The target was Stage V sporulation protein S: MEAINGDKQVLRCKSSTDANKLAGSIHSTYQSNPTKDLFLRVIGAGALNQATKAVIISNKFFAKKGIVLAMQPSFQDTEDKTTVIELKVLFIRN

The starting binder was an antibody Fv: VH: QVQLQQSGPGLVKPSGTLSLTCAVSGASITSDAWWSWVRQSPGRGLEWIGGIYEDGNTYYSPSLKSRVTMSVDQPKNQFSLHLTSVTAADTAVYYCARDYEGFDYWGQGTLVTVSS VL: DIQLTQSPSSLSVSVGDRVTITCRASQAIYFYLAWYQQKPGKAPKLLLYAANTLQSGVPSRFSGSGSGTDFTLTISSLQPEDFATYYCQHDDFPSFFGGGTKVEIK

Predicted structure:
């Protein structure tokens, strides 16, 4: 769910999410606007595992650019009072 | 010094399979680079065919995806291209290249002719 | 898919001339553009990557500019060894090349 201000993009991840497909989404989101902040939203350990795998898989697409991906986790509360984890994807130039 | 040495037949029959190998010296294939194939037909520009990462993951050109496979042989420090069901339209000079912040090292090129 | 349109397709120039070649992408590619030089019978040679970063060993008379969709390769003072064909490339997945610009002696 994107933020109303438009500087943040959120990709949702479930325990059933295909990590390769999510990795492709991370890459295509970056291609579309490399300056926009990207977050992966997860609920529960299974979703966290798939999101983490997606970031690992994504690194190979960015390696040729001299970019390493990292994650900065945070807690967020949704409108229905569910606490979720958001992983900010960091694109670190070496 | 990094060098890419190509090998493989320069003549392929229509409907056959084009197979080329690129041997890497002066660097390891496991170097966070992608290893790519590019072709150039006479009088035409360059066409990217696809690339492979050291773990075997590939990304193929959308126009060739259905006919292309690539592989990596880490012990031999080599990567390979296979293009199936070739026609005269696949006649071109084929290059391998290392893809790390641009295609910084290229093979010598192999003219592959598809002839009936 | 992204189309790269190079202009001009060819030009006739003299040693010492300032040469400008343009590459226009059909949609934004930000900084992920590379430039190559190719001489007959040889593989392409990388000149610049990331739009304006000079590859090691490439003379400083070569420079690049642009971001987004409009990119320029400039040779500040053409040398005899610079007569060649120049290609731009969207350096990402999938990758696309421009149609080339032939720089030849007047």

The site centred on a helical stretch of the target bearing K60, F61, K64 and K65, with H27, Y30 and Q31 on a neighbouring helix. Its lysines offered both charged tips for salt bridges and hydrocarbon stems for packing. Numbering is sequential along each chain. Every structure and outcome here was computed rather than measured, so even the most plausible effects on binding remain predictions.

## Round 1: heavy-chain 34 and 55

Two heavy-chain substitutions came together: W to L at position 34 in CDR-H1, and D to N at position 55 in CDR-H2. W34 had rested against target K60, F61 and K64 and hydrogen-bonded to the K60 backbone, while D55 had formed a salt bridge with K60.

Predicted affinity fell, and the starting design remained the incumbent. The variant could not be placed reliably on the target. Losing either the large ring or the charge could have been responsible.

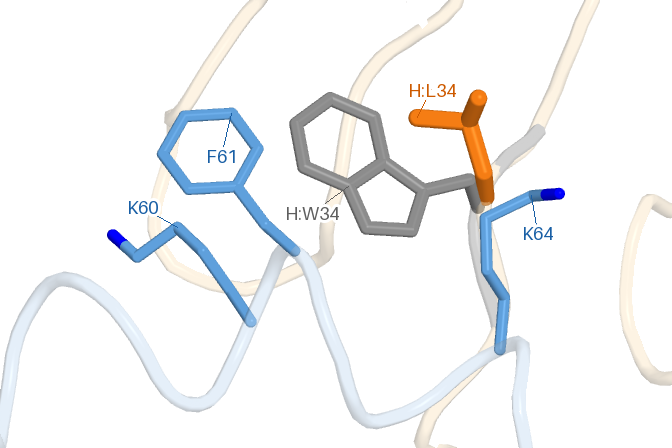
Heavy-chain W to L at position 34, overlaid on the earlier pose, with the old side chain gray, the new orange, and target K60, F61 and K64 blue. Only one of the repeated predictions is pictured each time, with dashes for its possible hydrogen bonds; the text follows the consensus of the predictions, so the two can differ.

## Round 2: heavy-chain 57

The substitution was N to Y at position 57 in CDR-H2, where asparagine had leaned on target K60.

The modelled interface improved greatly, and the variant became the incumbent. Tyrosine lay against target I57, K60 and F61 and hydrogen-bonded to N20. Heavy-chain Y53 gained contact with target A63, while light-chain F93 lost its backbone hydrogen bond to target Q31. The ring probably covered hydrophobic surface beyond asparagine's reach.

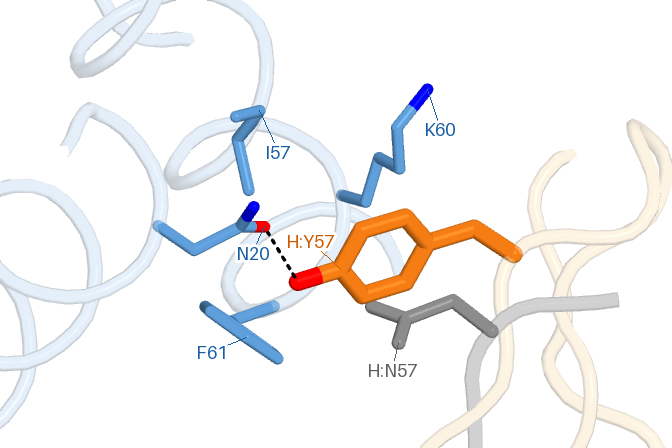
Heavy-chain N to Y at position 57, with target N20, I57, K60 and F61.

## Round 3: light-chain 32

Y to F at position 32 removed a hydroxyl from CDR-L1. The tyrosine had hydrogen-bonded to target Y30 and packed against both that residue and K65.

The change was predicted to be harmless, but was not carried forward. Phenylalanine kept the packing without the hydrogen bond, and light-chain F93 regained its bond to target Q31. The ring seemed to matter more than the hydroxyl.

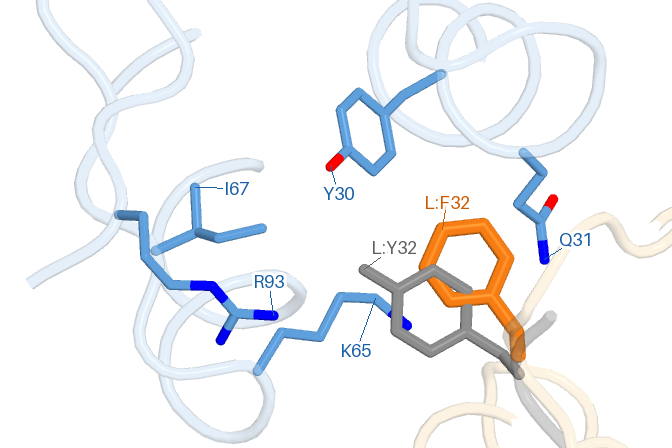
Light-chain Y to F at position 32, with target Y30, Q31, K65, I67 and R93.

## Round 4: heavy-chain 32 and 55

This round combined D to N at position 32 in CDR-H1 with D to F at position 55. D32 had only grazed target A63 and K64, whereas D55 had paired with K60.

Predicted binding was weaker, and the incumbent stayed. N32 brushed target A63, and F55 found no lasting partner. Heavy-chain W34 lost its packing on target K64 and light-chain D91 its backbone bond to it, although heavy-chain Y100 gained contact with A63. The missing salt bridge was a likely cause, but neither substitution was isolated.

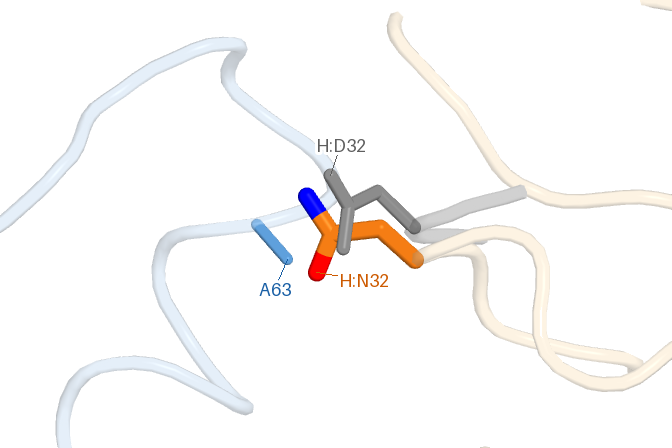
Heavy-chain D to N at position 32, beside target A63.

## Round 5: heavy-chain 57

Y to S at position 57 shortened the side chain that had covered target I57, K60 and F61 and bonded to N20.

The modelled interface deteriorated, so tyrosine was retained. Serine touched only target K60, to which it hydrogen-bonded. Heavy-chain Y53 lost target A63, while heavy-chain E101 gained a salt bridge with target R93. Like asparagine, serine was probably too small and polar to cover the patch.

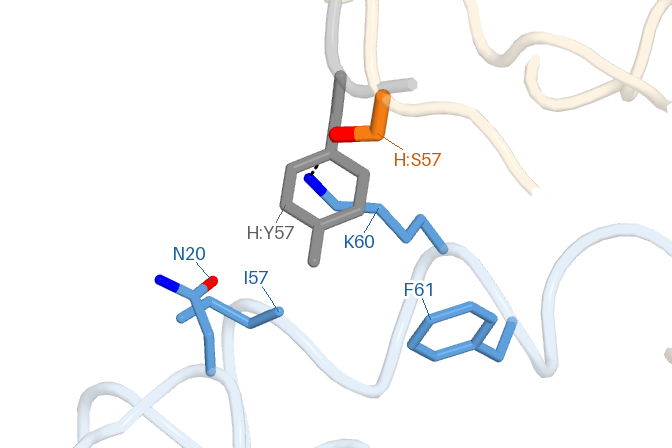
Heavy-chain Y to S at position 57, with target N20, I57, K60 and F61.

## Round 6: heavy-chain 55

D to Q at position 55 replaced the salt-bridge partner of target K60 with a longer, neutral amide.

Predicted affinity fell sharply, and aspartate stayed. No dependable binding geometry emerged. Lost charge, added length or both might have been to blame.

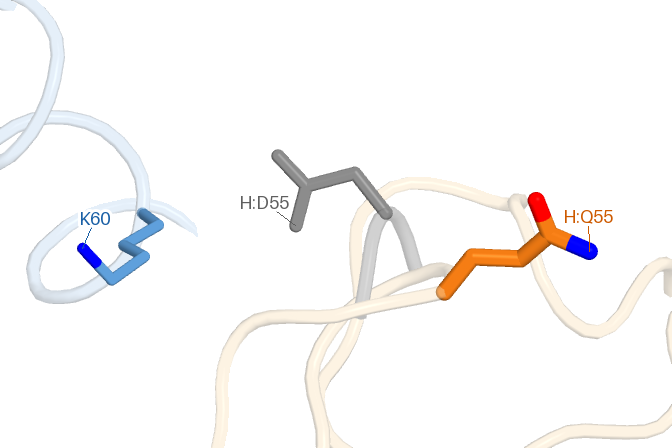
Heavy-chain D to Q at position 55, beside target K60.

## Round 7: light-chain 30

In CDR-L1, Y to W at position 30 enlarged a ring that had rested on target P34.

Predicted binding was essentially unchanged, and the incumbent stood. Tryptophan spread over target S32, N33 and P34 and hydrogen-bonded to the backbones of Q31 and S32. Light-chain F93 gained a backbone bond to target Q31, but light-chain D91 lost its own to K64. The added contacts brought no evident advantage.

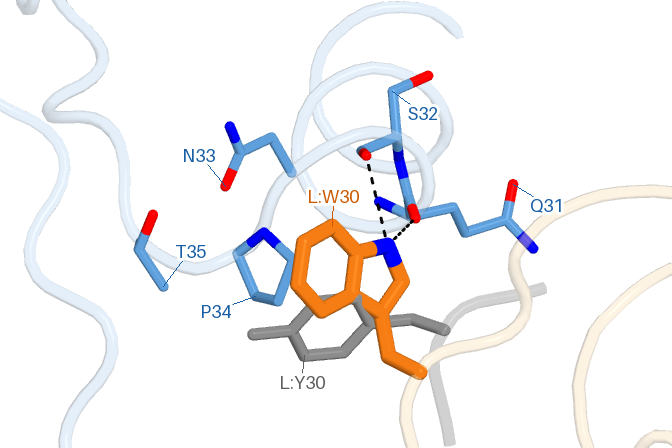
Light-chain Y to W at position 30, with target Q31, S32, N33, P34 and T35.

## Round 8: heavy-chain 53 and 100

Y to M at position 53 in CDR-H2 accompanied Y to F at position 100 in CDR-H3. Y53 had lain against target K60 and A63, and Y100 against K64.

The pair was predicted to be very harmful and was dropped. The variant's placement was uncertain. The ring at 53 or the hydroxyl at 100 may have mattered, but their effects could not be separated.

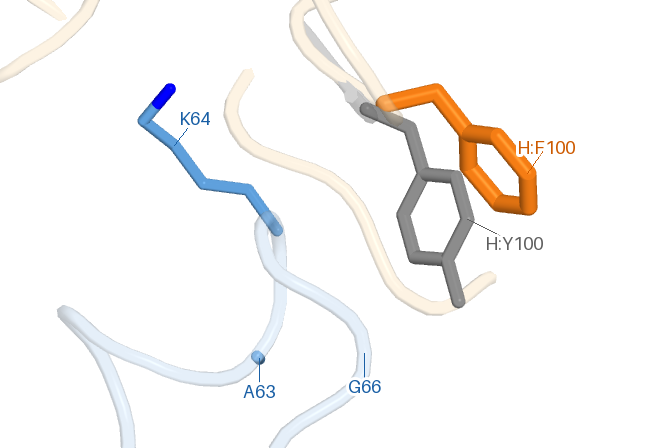
Heavy-chain Y to F at position 100, overlaid on the earlier pose, with target A63, K64 and G66.

## Round 9: heavy-chain 55

D to N at position 55, now alone, neutralised the residue paired with target K60.

Predicted binding was far weaker, leaving the incumbent in place. The variant had no well-defined pose. Because asparagine nearly matches aspartate in shape, the result pointed to charge as the important property.

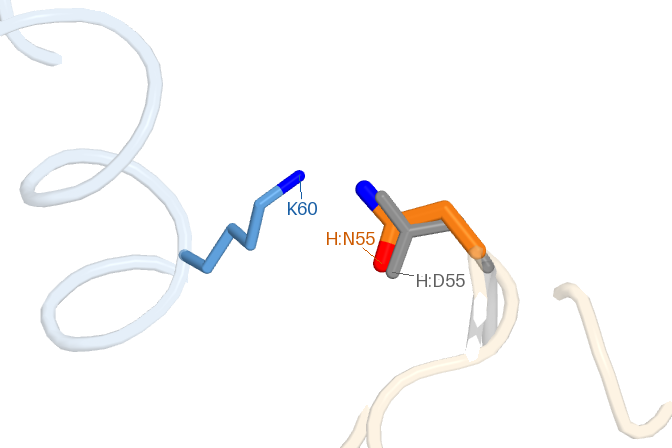
Heavy-chain D to N at position 55, overlaid on the earlier pose, with target K60.

## Round 10: heavy-chain 53

Y to F at position 53 took the hydroxyl from the ring lying against target K60 and A63.

Predicted affinity held steady, and the incumbent kept its tyrosine. Phenylalanine made the same contacts, suggesting that the hydroxyl was dispensable.

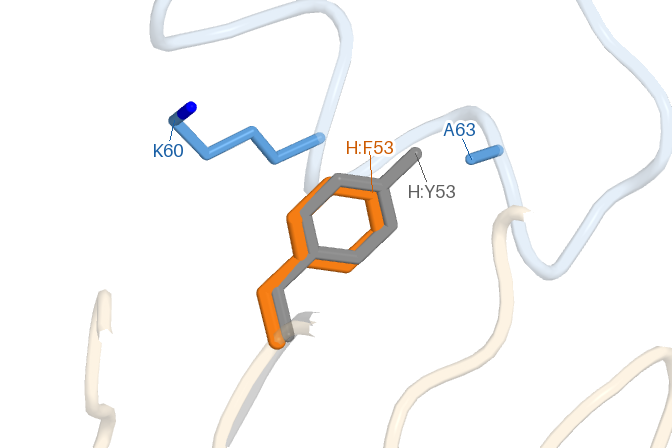
Heavy-chain Y to F at position 53, with target K60 and A63.

## Round 11: light-chain 92

The substitution was D to L at position 92 in CDR-L3. Aspartate had hydrogen-bonded to target H27 and Q31, packed against Q31 and formed a salt bridge with K65.

The modelled interface deteriorated severely, and the change was discarded. No trustworthy arrangement of the complex appeared. Leucine, although similarly branched, presumably left those polar partners unsatisfied.

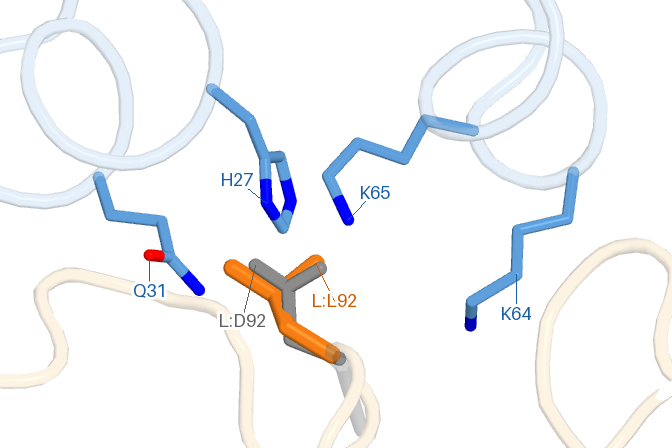
Light-chain D to L at position 92, overlaid on the earlier pose, with target H27, Q31, K64 and K65.

## Round 12: heavy-chain 34

W to V at position 34 replaced the indole that had spanned target K60, F61 and K64 and bonded to the K60 backbone.

Predicted affinity fell steeply, so tryptophan remained. The binding mode was unresolved. Valine preserved hydrophobicity, but probably lacked the necessary reach, and its side chain could donate no hydrogen bond.

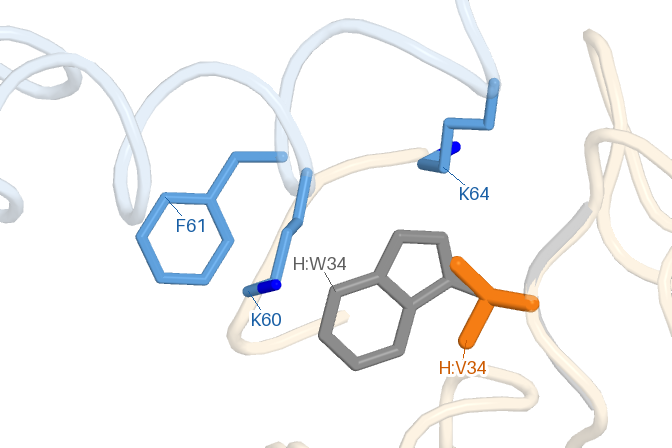
Heavy-chain W to V at position 34, overlaid on the earlier pose, with target K60, F61 and K64.

## Round 13: heavy-chain 55

D to V at position 55 put a branched hydrocarbon where the carboxylate had met target K60.

This was predicted to be strongly harmful and was not kept. The variant could not be positioned with confidence. Valine, like the other replacements here, had no charge to offer the lysine, which was the simplest explanation.

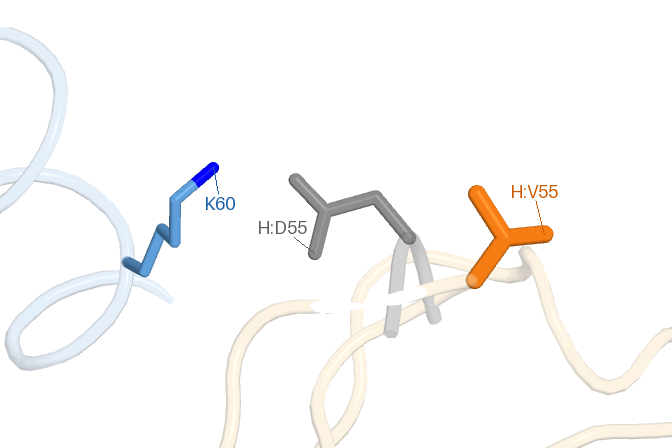
Heavy-chain D to V at position 55, overlaid on the earlier pose, with target K60.

## Round 14: heavy-chain 34

W to D at position 34 introduced an acid where the indole had contacted target K60, F61 and K64.

The incumbent stayed, as predicted binding was much weaker. No reliable pose was found. Even beside lysines, a negative charge apparently could not replace tryptophan's broad surface and hydrogen-bond donor.

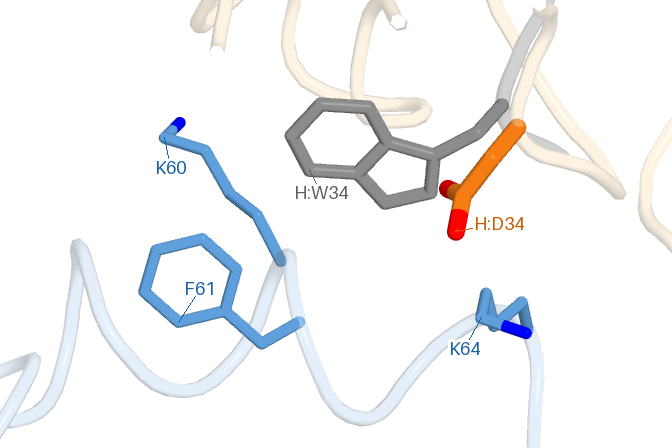
Heavy-chain W to D at position 34, overlaid on the earlier pose, with target K60, F61 and K64.

## Round 15: light-chain 31

F to L at position 31 altered a CDR-L1 residue that had only skimmed target R93.

Predicted affinity rose, making this variant the incumbent. Leucine had no persistent contact with the target, so the contacts did not explain the gain.

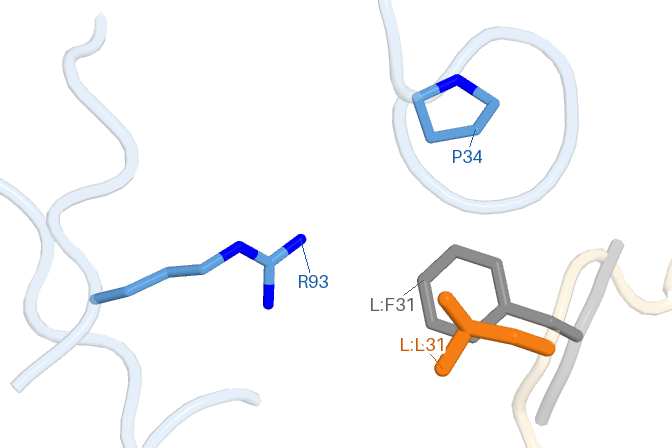
Light-chain F to L at position 31, with target P34 and R93.

## Round 16: heavy-chain 101 and light-chain 31

Heavy-chain E to R at position 101, in CDR-H3, came with light-chain L to I at position 31. E101 had shared a backbone-to-backbone hydrogen bond with target K64 and leaned on K65, while L31 had lacked a stable partner.

The pair was predicted to be helpful, and both entered the incumbent. R101 kept the K64 bond, gave up the K65 packing and hydrogen-bonded to the backbone of target N94. I31 grazed target R93, to which light-chain Y32 now hydrogen-bonded. Heavy-chain Y57 lost target N20 and I57. The new bonds near the target's C-terminus may have outweighed these losses, though neither substitution could be credited alone.

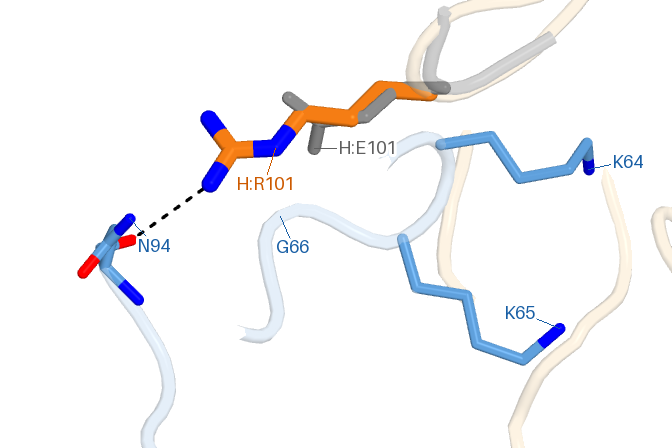
Heavy-chain E to R at position 101, with target K64, K65, G66 and N94.

## Round 17: heavy-chain 101

R to I at position 101 replaced the residue bonded to the backbones of target K64 and N94.

The modelled interface deteriorated, and arginine was retained. Isoleucine made only glancing contact with target K64 and G66, and heavy-chain Y100 lost its packing against K64. The shorter, β-branched side chain could not bond to N94 and may have shifted the loop.

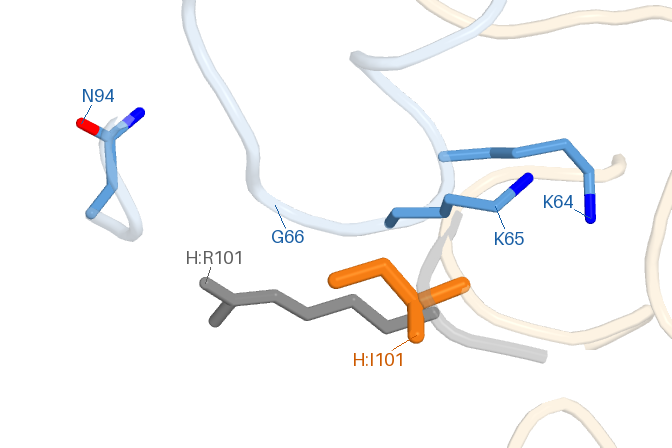
Heavy-chain R to I at position 101, with target K64, K65, G66 and N94.

## The resulting design

The best design overall came from round 16: VH: QVQLQQSGPGLVKPSGTLSLTCAVSGASITSDAWWSWVRQSPGRGLEWIGGIYEDGYTYYSPSLKSRVTMSVDQPKNQFSLHLTSVTAADTAVYYCARDYRGFDYWGQGTLVTVSS VL: DIQLTQSPSSLSVSVGDRVTITCRASQAIYIYLAWYQQKPGKAPKLLLYAANTLQSGVPSRFSGSGSGTDFTLTISSLQPEDFATYYCQHDDFPSFFGGGTKVEIK

It carried heavy-chain N to Y at position 57, heavy-chain E to R at position 101 and light-chain F to I at position 31. Its interface was modelled with confidence, and its predicted binding was far stronger than at the start.

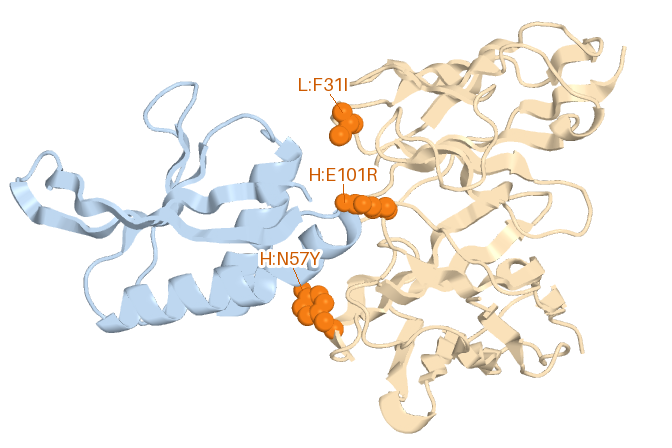
The final complex, with the target pale blue, the binder pale orange and side chains differing from the start as orange spheres.

## What the target wanted

The predictions favoured aspartates facing the target's lysines: heavy-chain D55 at K60, and light-chain D92 at K65, H27 and Q31. Heavy-chain D99 and light-chain D91 paired with target K64 but were never varied. Around these charges, the predictions favoured large aromatics, especially heavy-chain W34 and Y57, against target K60 and F61. Near the target's C-terminus, they preferred a long hydrogen-bond donor, heavy-chain R101, accompanied by an aliphatic residue at light-chain 31.

Aromatic exchanges at heavy-chain 53 and light-chain 30 and 32 were tolerated without predicted gain. The changes predicted to be worth avoiding were neutralising heavy-chain D55 or light-chain D92, shrinking heavy-chain W34 or Y57, placing isoleucine at heavy-chain 101, and combining heavy-chain M53 with F100.